The target was an Hpt domain-containing protein from Sporomusaceae; the sequence used may represent just one of its domains.

Target sequence: MATLTKWIKPEDCNERAVVEAVDDYYQRSREKDKGIPEFLPGLDIAAGLKRIDDNKWLYRQLLIDFARKYSVVTEEIAEHIKKNDLAEAERIAHTLKGVAGNIAAGEMRKTAAELEAAIANRNSSAYEPLLHRLEQNVLTLLEAIKSSGLLQTEKVPVDANPVATAQVAVVLVKMHKLLCKNDPDAEKFLGYMREMLRGPLFAKEMAELEAHLGNYDFELALIPLRKIAGCLNILVEE

The site was largely helical, with nonpolar target residues such as I52, L58, L62 and V99 among polar and charged ones such as R51, D65, H94 and N102. The binder was a 76-residue minibinder.

Starting binder sequence: YPKTIEEALEIMNDRDIRRIARAVRAELENRGDFSPEKVQRTARAYVLREINRQGGFDFDDFGDEFAAFVEREILR

Computed backbone of the complex, before any changes:
């Protein structure tokens, strides 16, 4: 078996040039995270950064998480009110108040707090005006996040087929090392992985890798990574 | 929504705390800074992000308690 198949090792490629390209992407990813806009409608960015130790990467994740999880929150609250499930409507408003406070979305926090109080007091005449304000607050923030480019993943240019295997090998080895060290920077390389392994061949493994990284389950993420490396005869062990 | 830390632990349990602690430990290792102040601030930031990601309760309700749980897990 071993004599019929040669493992692709980093040193068997133009590793230095590929490592430098991957390191450039890594550095640009960190610099892009540092590039949080000074001003976004609906956010006090300076206050938001203070709450999370001035960690620009985490603040970016908070905004991405909001866009993914709360985009239809106004409709959810309204639906529960319509069903007369006021306990759930109140719980959602309470959670949104906290989330908005943590990202320093002051107007949204204020509206969510007023809506929570209105629901708790059965002040039904206030529901519709407050839901309308909340919808405006949410849409303003979602549009700001979308316009800022925060939701875009940086694409890796794939212009030359001859270096594609070497680029994959370097990225897999780097990802393996980061995951073994439980380094959250591994998540920043997902953009590279996603672009280089596009298509149905590794779609399942990529989905597993992304899910595990999102949960900080770095040890479990090694499983799909090693499957990809094995299929490509790339040596990642250390 | 939870009114006690015990109810909050049903939402964000010991597995979540261990998962957060792994991420925090890795960041502290990368920075090379394990001062008590940095450990505390980093744990709080990651707990705040996780509470926002999961939902269900407000960081201001139990965030400091969860940060303390994460800190203890880091030292194990």
């Amino acid at each position: 078996m071993a004599t019929l198949t040669k493992w692709i090792k980093p040193e068997d490629c133009n590793e230095r040039a590929v490592v430098e390209a991957v390191d450039d992407y890594y550095q640009r990813s960190r610099e892009k995270d540092k590039g949080i806009p000074e001003f976004l409608p609906g956010l006090d960015i300076a206050a938001g950064l203070k709450r999370i130790d001035d960690n620009k990467w985490l603040y970016r994740q908070l905004l991405i998480d909001f866009a993914r999880k709360y985009s239809v929150v106004t409709e959810e609250i309204a639906e529960h009110i319509k069903k007369n499930d006021l306990a759930e409507a109140e719980r959602i408003a309470h959670t949104l108040k906290g989330v908005a406070g943590n990202i320093a979305a002051g107007e949204m926090r204020k509206t969510a707090a007023e809506l929570e109080a209105a629901i708790a007091n059965r002040n039904s005449s206030a529901y519709e005006p407050l839901l309308h304000r909340l919808e405006q607050n949410v849409l303003t923030l979602l549009e700001a996040i979308k316009s800022s480019g925060l939701l875009q993943t940086e694409k890796v240019p794939v212009d030359a087929n001859p270096v594609a295997t070497a680029q994959v090998a370097v990225v897999l080895v780097k990802m393996h090392k980061l995951l073994c060290k439980n380094d959250p920077d591994a998540e920043k390389f997902l953009g590279y992985m996603r672009e280089m392994l596009r298509g149905p061949l590794f779609a399942k493994e990529m989905a597993e890798l992304e899910a595990h990284l999102g949960n900080y389950d770095f040890e479990l993420a090694l499983i799909p990574l090693r499957k990809i490396a094995g299929c490509l005869n790339i040596l990642v062990e250390e | 929504y939870p009114k006690t830390i015990e109810e909050a632990l049903e939402i964000m349990n010991d597995r979540d705390i261990r998962r957060i602690a792994r991420a925090v430990r890795a960041e502290l290792e990368n920075r090379g800074d394990f001062s008590p102040e940095k450990v505390q601030r980093t744990a709080r930031a990651y707990v705040l992000r996780e509470i926002n990601r999961q939902g269900g309760f407000d960081f201001d309700d139990f965030g400091d308690e969860f940060a303390a749980f994460v800190e203890r897990e880091i030292l194990r």

Every structure and every effect on binding described here came from computer prediction, with nothing measured. Each variant was built on and compared with the reference, the best design up to that point.

## Variant 1: R19->Y/D60->I

In the starting binder, R19 lay against target N215 and Y216 and hydrogen-bonded to the N215 backbone, while D60 formed a salt bridge with target R51. With both replaced, the predicted outcome was a large decline in binding. The variant could not be placed reliably on the target. Losing the charged groups may have removed polar anchors, but the two effects could not be separated.

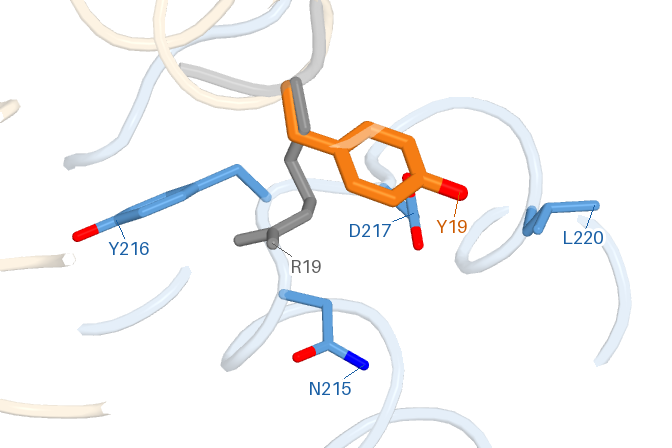
R19->Y overlaid on the reference pose near target N215, Y216 and D217, with the old side chain gray, the new one orange and target residues blue. Each close-up shows one of several predicted models, with close polar atoms joined by dashes; the text counts only contacts that most of the models share.

## Variant 2: A26->H/D60->Y

Binder A26 touched target N182, and D60 was paired with target R51. The two replacements seemed to diminish predicted affinity sharply. Again, no trustworthy pose emerged. Both failed variants had lost the D60 carboxylate, suggesting that an acid suited the neighborhood of R51, although D60 was never changed alone.

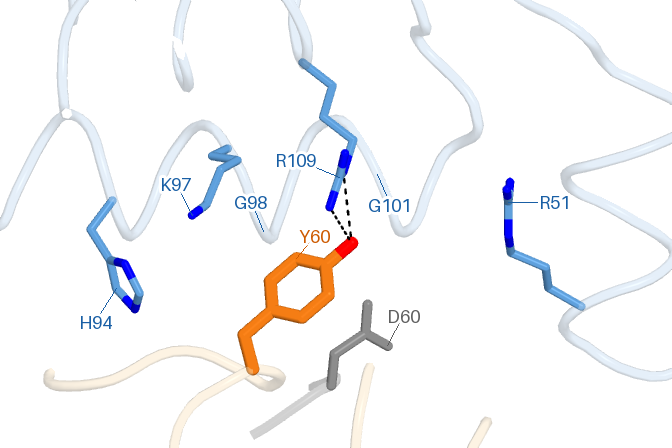
D60->Y with target R51, H94, K97 and R109.

## Variant 3: R19->K

This replacement kept the positive charge of the binder arginine that contacted target N215 and Y216. Binding was expected to decrease relative to the reference. K19 still touched both residues and added a salt bridge with target D217, but the hydrogen bond to the N215 backbone disappeared, as did one between the binder's Q54 backbone and target K69. Arginine's broad guanidinium group may have offered a geometry that lysine could not match.

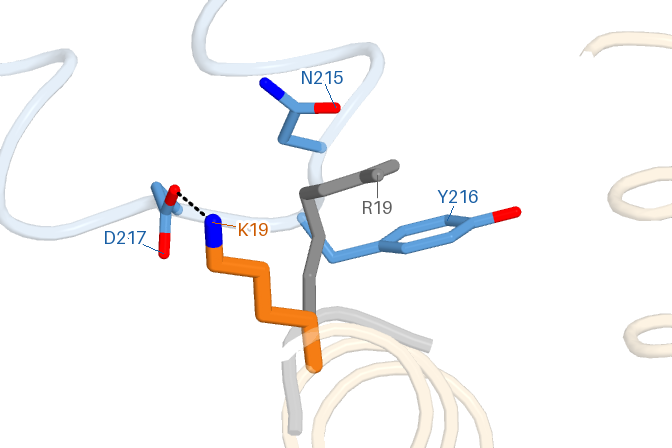
R19->K with target N215, Y216 and D217.

## Variant 4: Y1->G

The binder's N-terminal tyrosine rested against target R91 and H94. With glycine there, predicted affinity came out about even with the reference, which was retained. G1 only grazed R91, so the ring had probably contributed little in this pose.

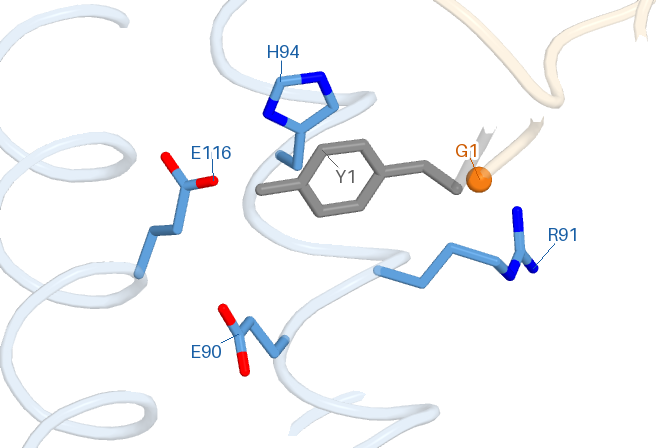
Y1->G with target E90, R91 and H94.

## Variant 5: A45->E/D58->K

Binder A45, in helix 3, sat against target I52, and the loop residue D58 lay against target G98. The modelled result of replacing them was a steep decline in binding, with no dependable pose. A carboxylate beside the nonpolar I52 could have been costly, as could a long, positive side chain at G98; either or both may have been responsible.

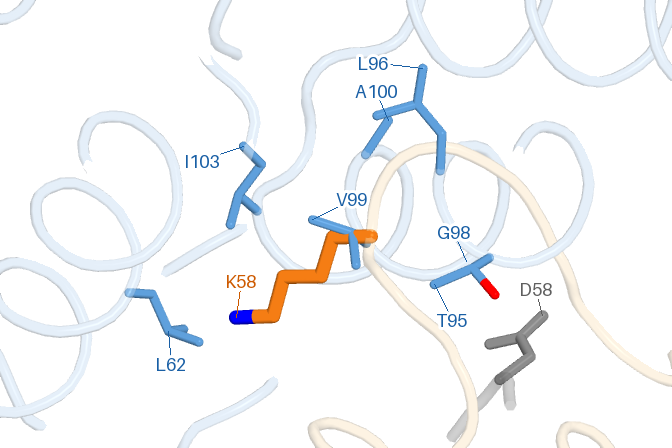
D58->K overlaid on the reference pose near target T95, G98 and V99.

## Variant 6: A23->D/R49->E

Binder A23 touched target Y216. R49 stretched across target L58, Q61 and L62, with a salt bridge to D65 and a hydrogen bond to Y216. The replacements appeared to weaken predicted affinity. In a shifted pose, D23 paired with target R194, while E49 stayed on the leucines but brought its negative charge close to D65. The binder's Q54 also lost its backbone bond to target K69. Repulsion from D65 was a plausible cause, though D23 may have contributed.

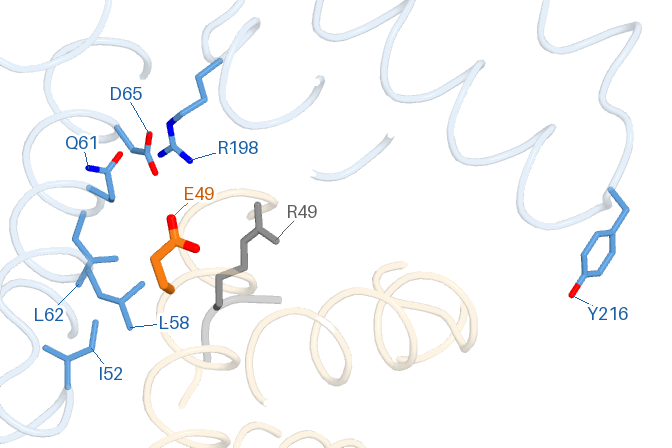
R49->E with target L58, Q61, L62 and D65.

## Variant 7: R49->F/D61->E

Binder R49 covered target L58, Q61 and L62 and bonded to D65 and Y216; binder D61 hydrogen-bonded to target H94. Binding of this variant was expected to increase, and it became the reference.

F49 covered the same three residues without arginine's polar bonds, and E61 kept the bond to H94. As the pose moved, binder D58 gained a salt bridge with target R109, and the F59 backbone bonded to target N102. Contacts from binder L48 to target L62 and from Q54 to K69 were lost. An aromatic ring probably suited the leucine surface, although this pair alone could not assign the credit.

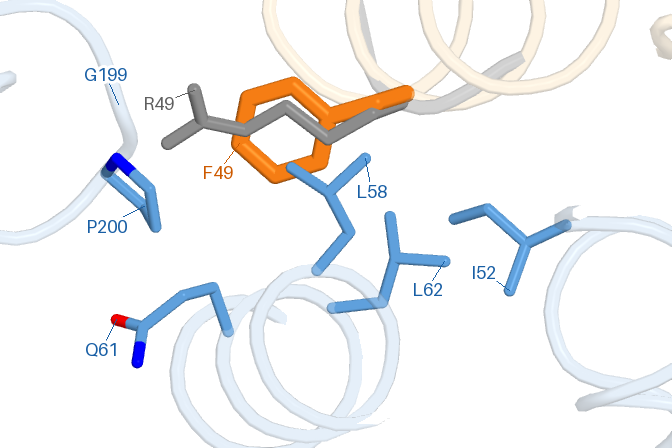
R49->F with target L58, Q61 and L62, the old binder overlaid on the new pose.

## Variant 8: Y1->G/N52->T

Binder Y1 lay against target R91 and H94, while N52 touched target L62 and N102 and hydrogen-bonded to the latter. Predicted affinity came out ahead of the reference, and both replacements were carried forward.

T52 kept those interactions and also reached target V99, plausibly because threonine offers a methyl group alongside its hydroxyl. The pose shifted: the binder's G1 and P2 backbones bonded to target T95 and H94, respectively, K3 paired with target E90, and L48 met target I52. Y1->G had been neutral earlier, but in a different background, so the gain could not be assigned to T52 alone.

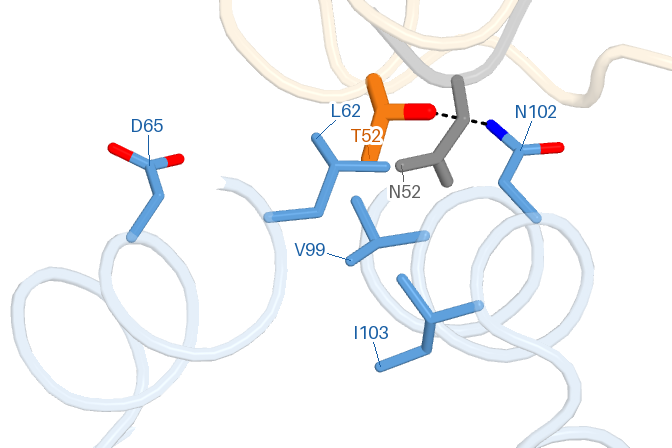
N52->T with target L62, V99 and N102.

## Variant 9: F49->R/R53->Y

Binder F49 covered target L58, Q61 and L62, and R53 hydrogen-bonded through its backbone to target K69. The predicted consequence for binding was a large decline. R49 regained its bond to target Y216, and Y53 nestled among target L62, D65, F66, K69, Y70 and V99, bonding to the L62 and F66 backbones. However, the pose moved and the binder's N-terminus lost its bonds to target E90, H94 and T95, a loss that may have outweighed the new contacts.

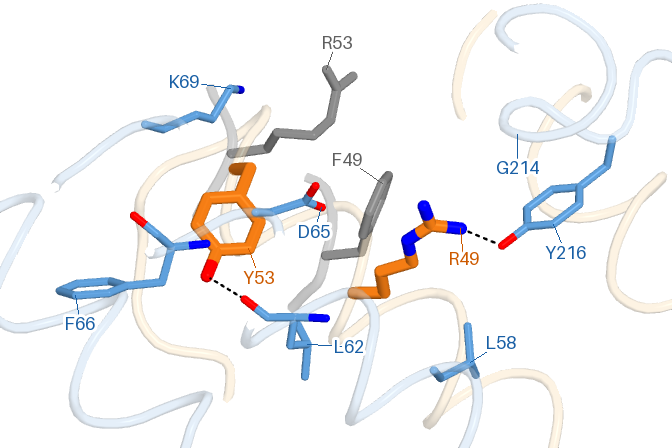
F49->R/R53->Y with target L58, L62, D65, F66 and K69.

## Variant 10: F49->R

Here only the binder phenylalanine over target L58, Q61 and L62 was replaced. This seemed to reduce predicted affinity greatly. R49 restored its bonds to target D65 and Y216, and binder R19 and A23 returned to Y216, but the same N-terminal bonds were lost. Arginine alone could therefore account for the previous decline. It apparently drew the binder toward its original pose, whereas phenylalanine supported a more favorable one.

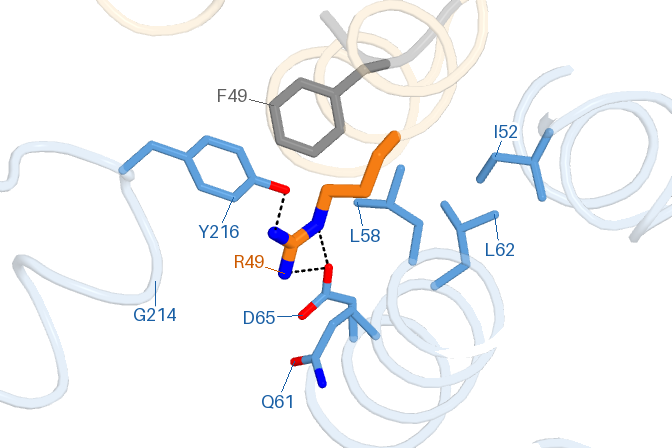
F49->R with target L58, Q61, L62, D65 and Y216.

## Variant 11: K3->Y

Binder K3 formed a salt bridge with target E90 and leaned on H94. With tyrosine there, binding was expected to rise, and the variant became the reference. Y3 gave up the salt bridge and lay against target R91 and H94. In the adjusted pose, R91 also gained a hydrogen bond with the binder's G1 backbone and a salt bridge with binder E7. The ring likely suited the flat faces of arginine and histidine and helped seat the N-terminus.

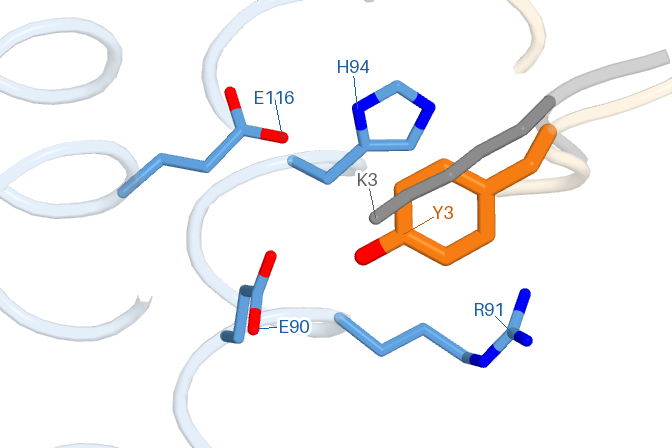
K3->Y with target E90, R91 and H94.

## Variant 12: Y46->N/L48->Q

In the binder's helix 3, Y46 touched target L58, and L48 touched target R51 and I52. Predicted affinity came out far behind the reference. N46 made no persistent contact, while Q48 left I52, stayed on R51 and bonded to the target's N102 backbone. Binder F49 now reached I52, but the G1 and P2 backbone bonds vanished. The polar replacements probably covered this nonpolar surface poorly, though their separate roles were unresolved.

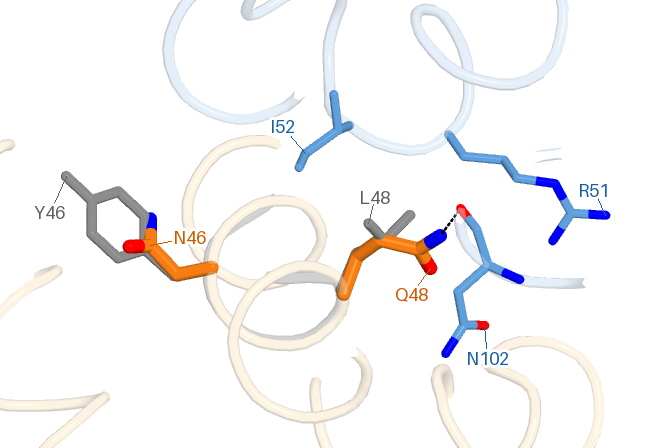
Y46->N/L48->Q with target R51, I52 and N102, the old binder overlaid on the new pose.

## Variant 13: F57->Q

The binder's loop residue F57 hydrogen-bonded to target N102 through its backbone. Replacing it brought a large decline in modelled binding. Q57 kept that bond, yet the pose shifted and G1 and P2 lost their bonds to the target. The local contacts did not explain this; the ring may have supported the binder's own structure.

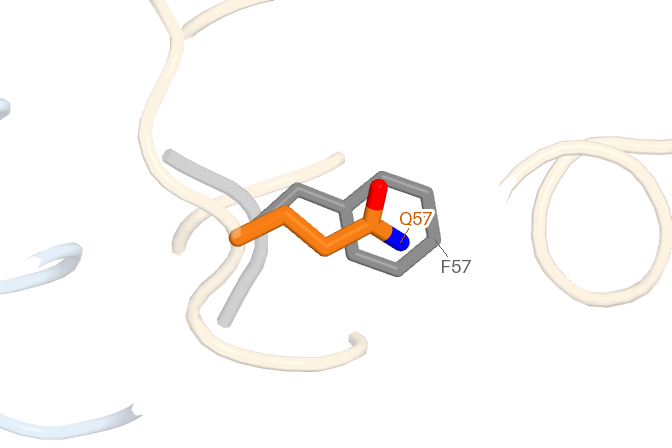
F57->Q, the old binder overlaid on the new pose, with no target residue close enough to draw.

## Variant 14: V39->I

Binder V39, in helix 3, had no lasting contact with the target. Isoleucine appeared to leave predicted affinity essentially intact, and valine was retained. I39 also stayed off the interface, as might be expected of so conservative a replacement.

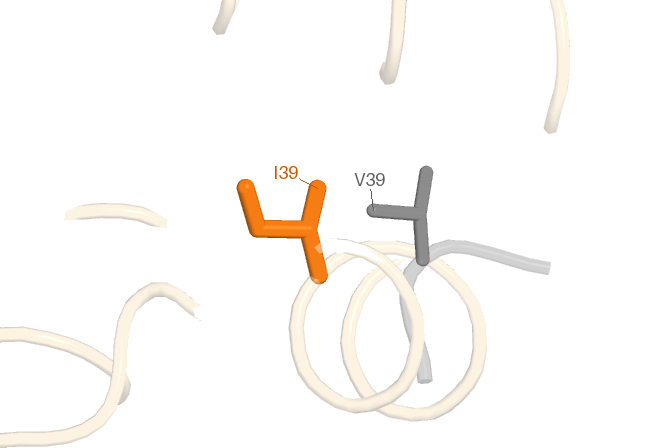
V39->I, with no target residue close enough to draw.

## Variant 15: T52->M/F57->Q

Binder T52 touched target L62, V99 and N102, and both its hydrogen bond and that of the F57 backbone went to N102. Binding was expected to fall far below the reference. M52 touched target L62, V99 and I103 but lost the bond to N102, which Q57 now only brushed. The pose shifted, and the G1 and P2 bonds were lost again. Since F57->Q alone had caused a large decline, methionine's own effect remained uncertain.

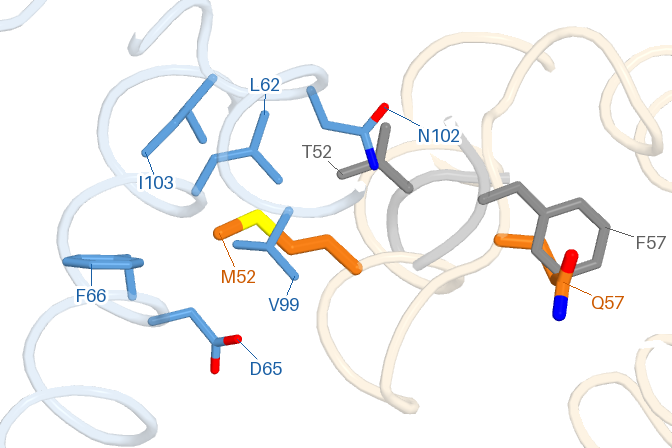
T52->M/F57->Q with target L62, V99, N102 and I103.

## The final design and the target's preferences

The best design was variant 11, carrying Y1->G/K3->Y/R49->F/N52->T/D61->E. It was predicted to bind far better than the starting binder, with a confidently modelled interface.

Final binder sequence: GPYTIEEALEIMNDRDIRRIARAVRAELENRGDFSPEKVQRTARAYVLFEITRQGGFDFDEFGDEFAAFVEREILR

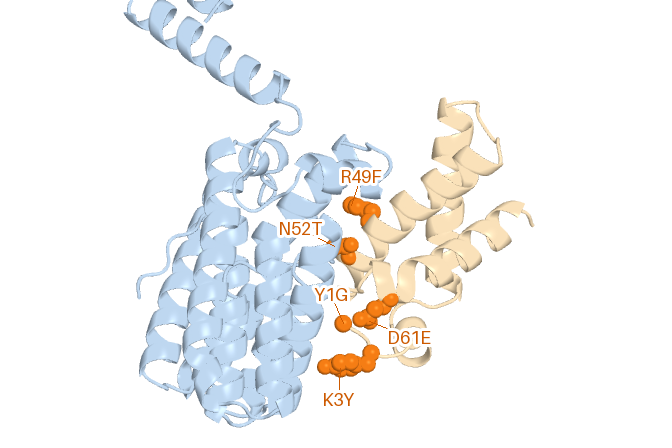
The final complex, with the target pale blue, the binder pale orange and side chains that differ from the start as orange spheres.

The predictions favored nonpolar coverage of target I52, L58 and L62 by the binder's A45, Y46, L48 and F49, with the clearest evidence for phenylalanine over arginine at 49. A small hydrogen-bonding threonine at 52 fitted between target L62, V99 and N102, while the binder's F57 and F59 backbones also engaged N102. At the N-terminus, the favored arrangement had an aromatic residue at 3 against target R91 and H94, with G1 and P2 making backbone bonds nearby. Complementary charges completed the interface: binder E7 with target R91, R41 with D53, D58 with R109, and D60 with R51 and R109.

The predictions disfavored a charged residue at binder position 49 and glutamine in place of F57. Less certainly, because the replacements came in pairs, they argued against polar side chains at 45, 46 and 48 and against removing the acids at 58 and 60. New local hydrogen bonds or salt bridges did not compensate when the binder's N-terminus lost its hold.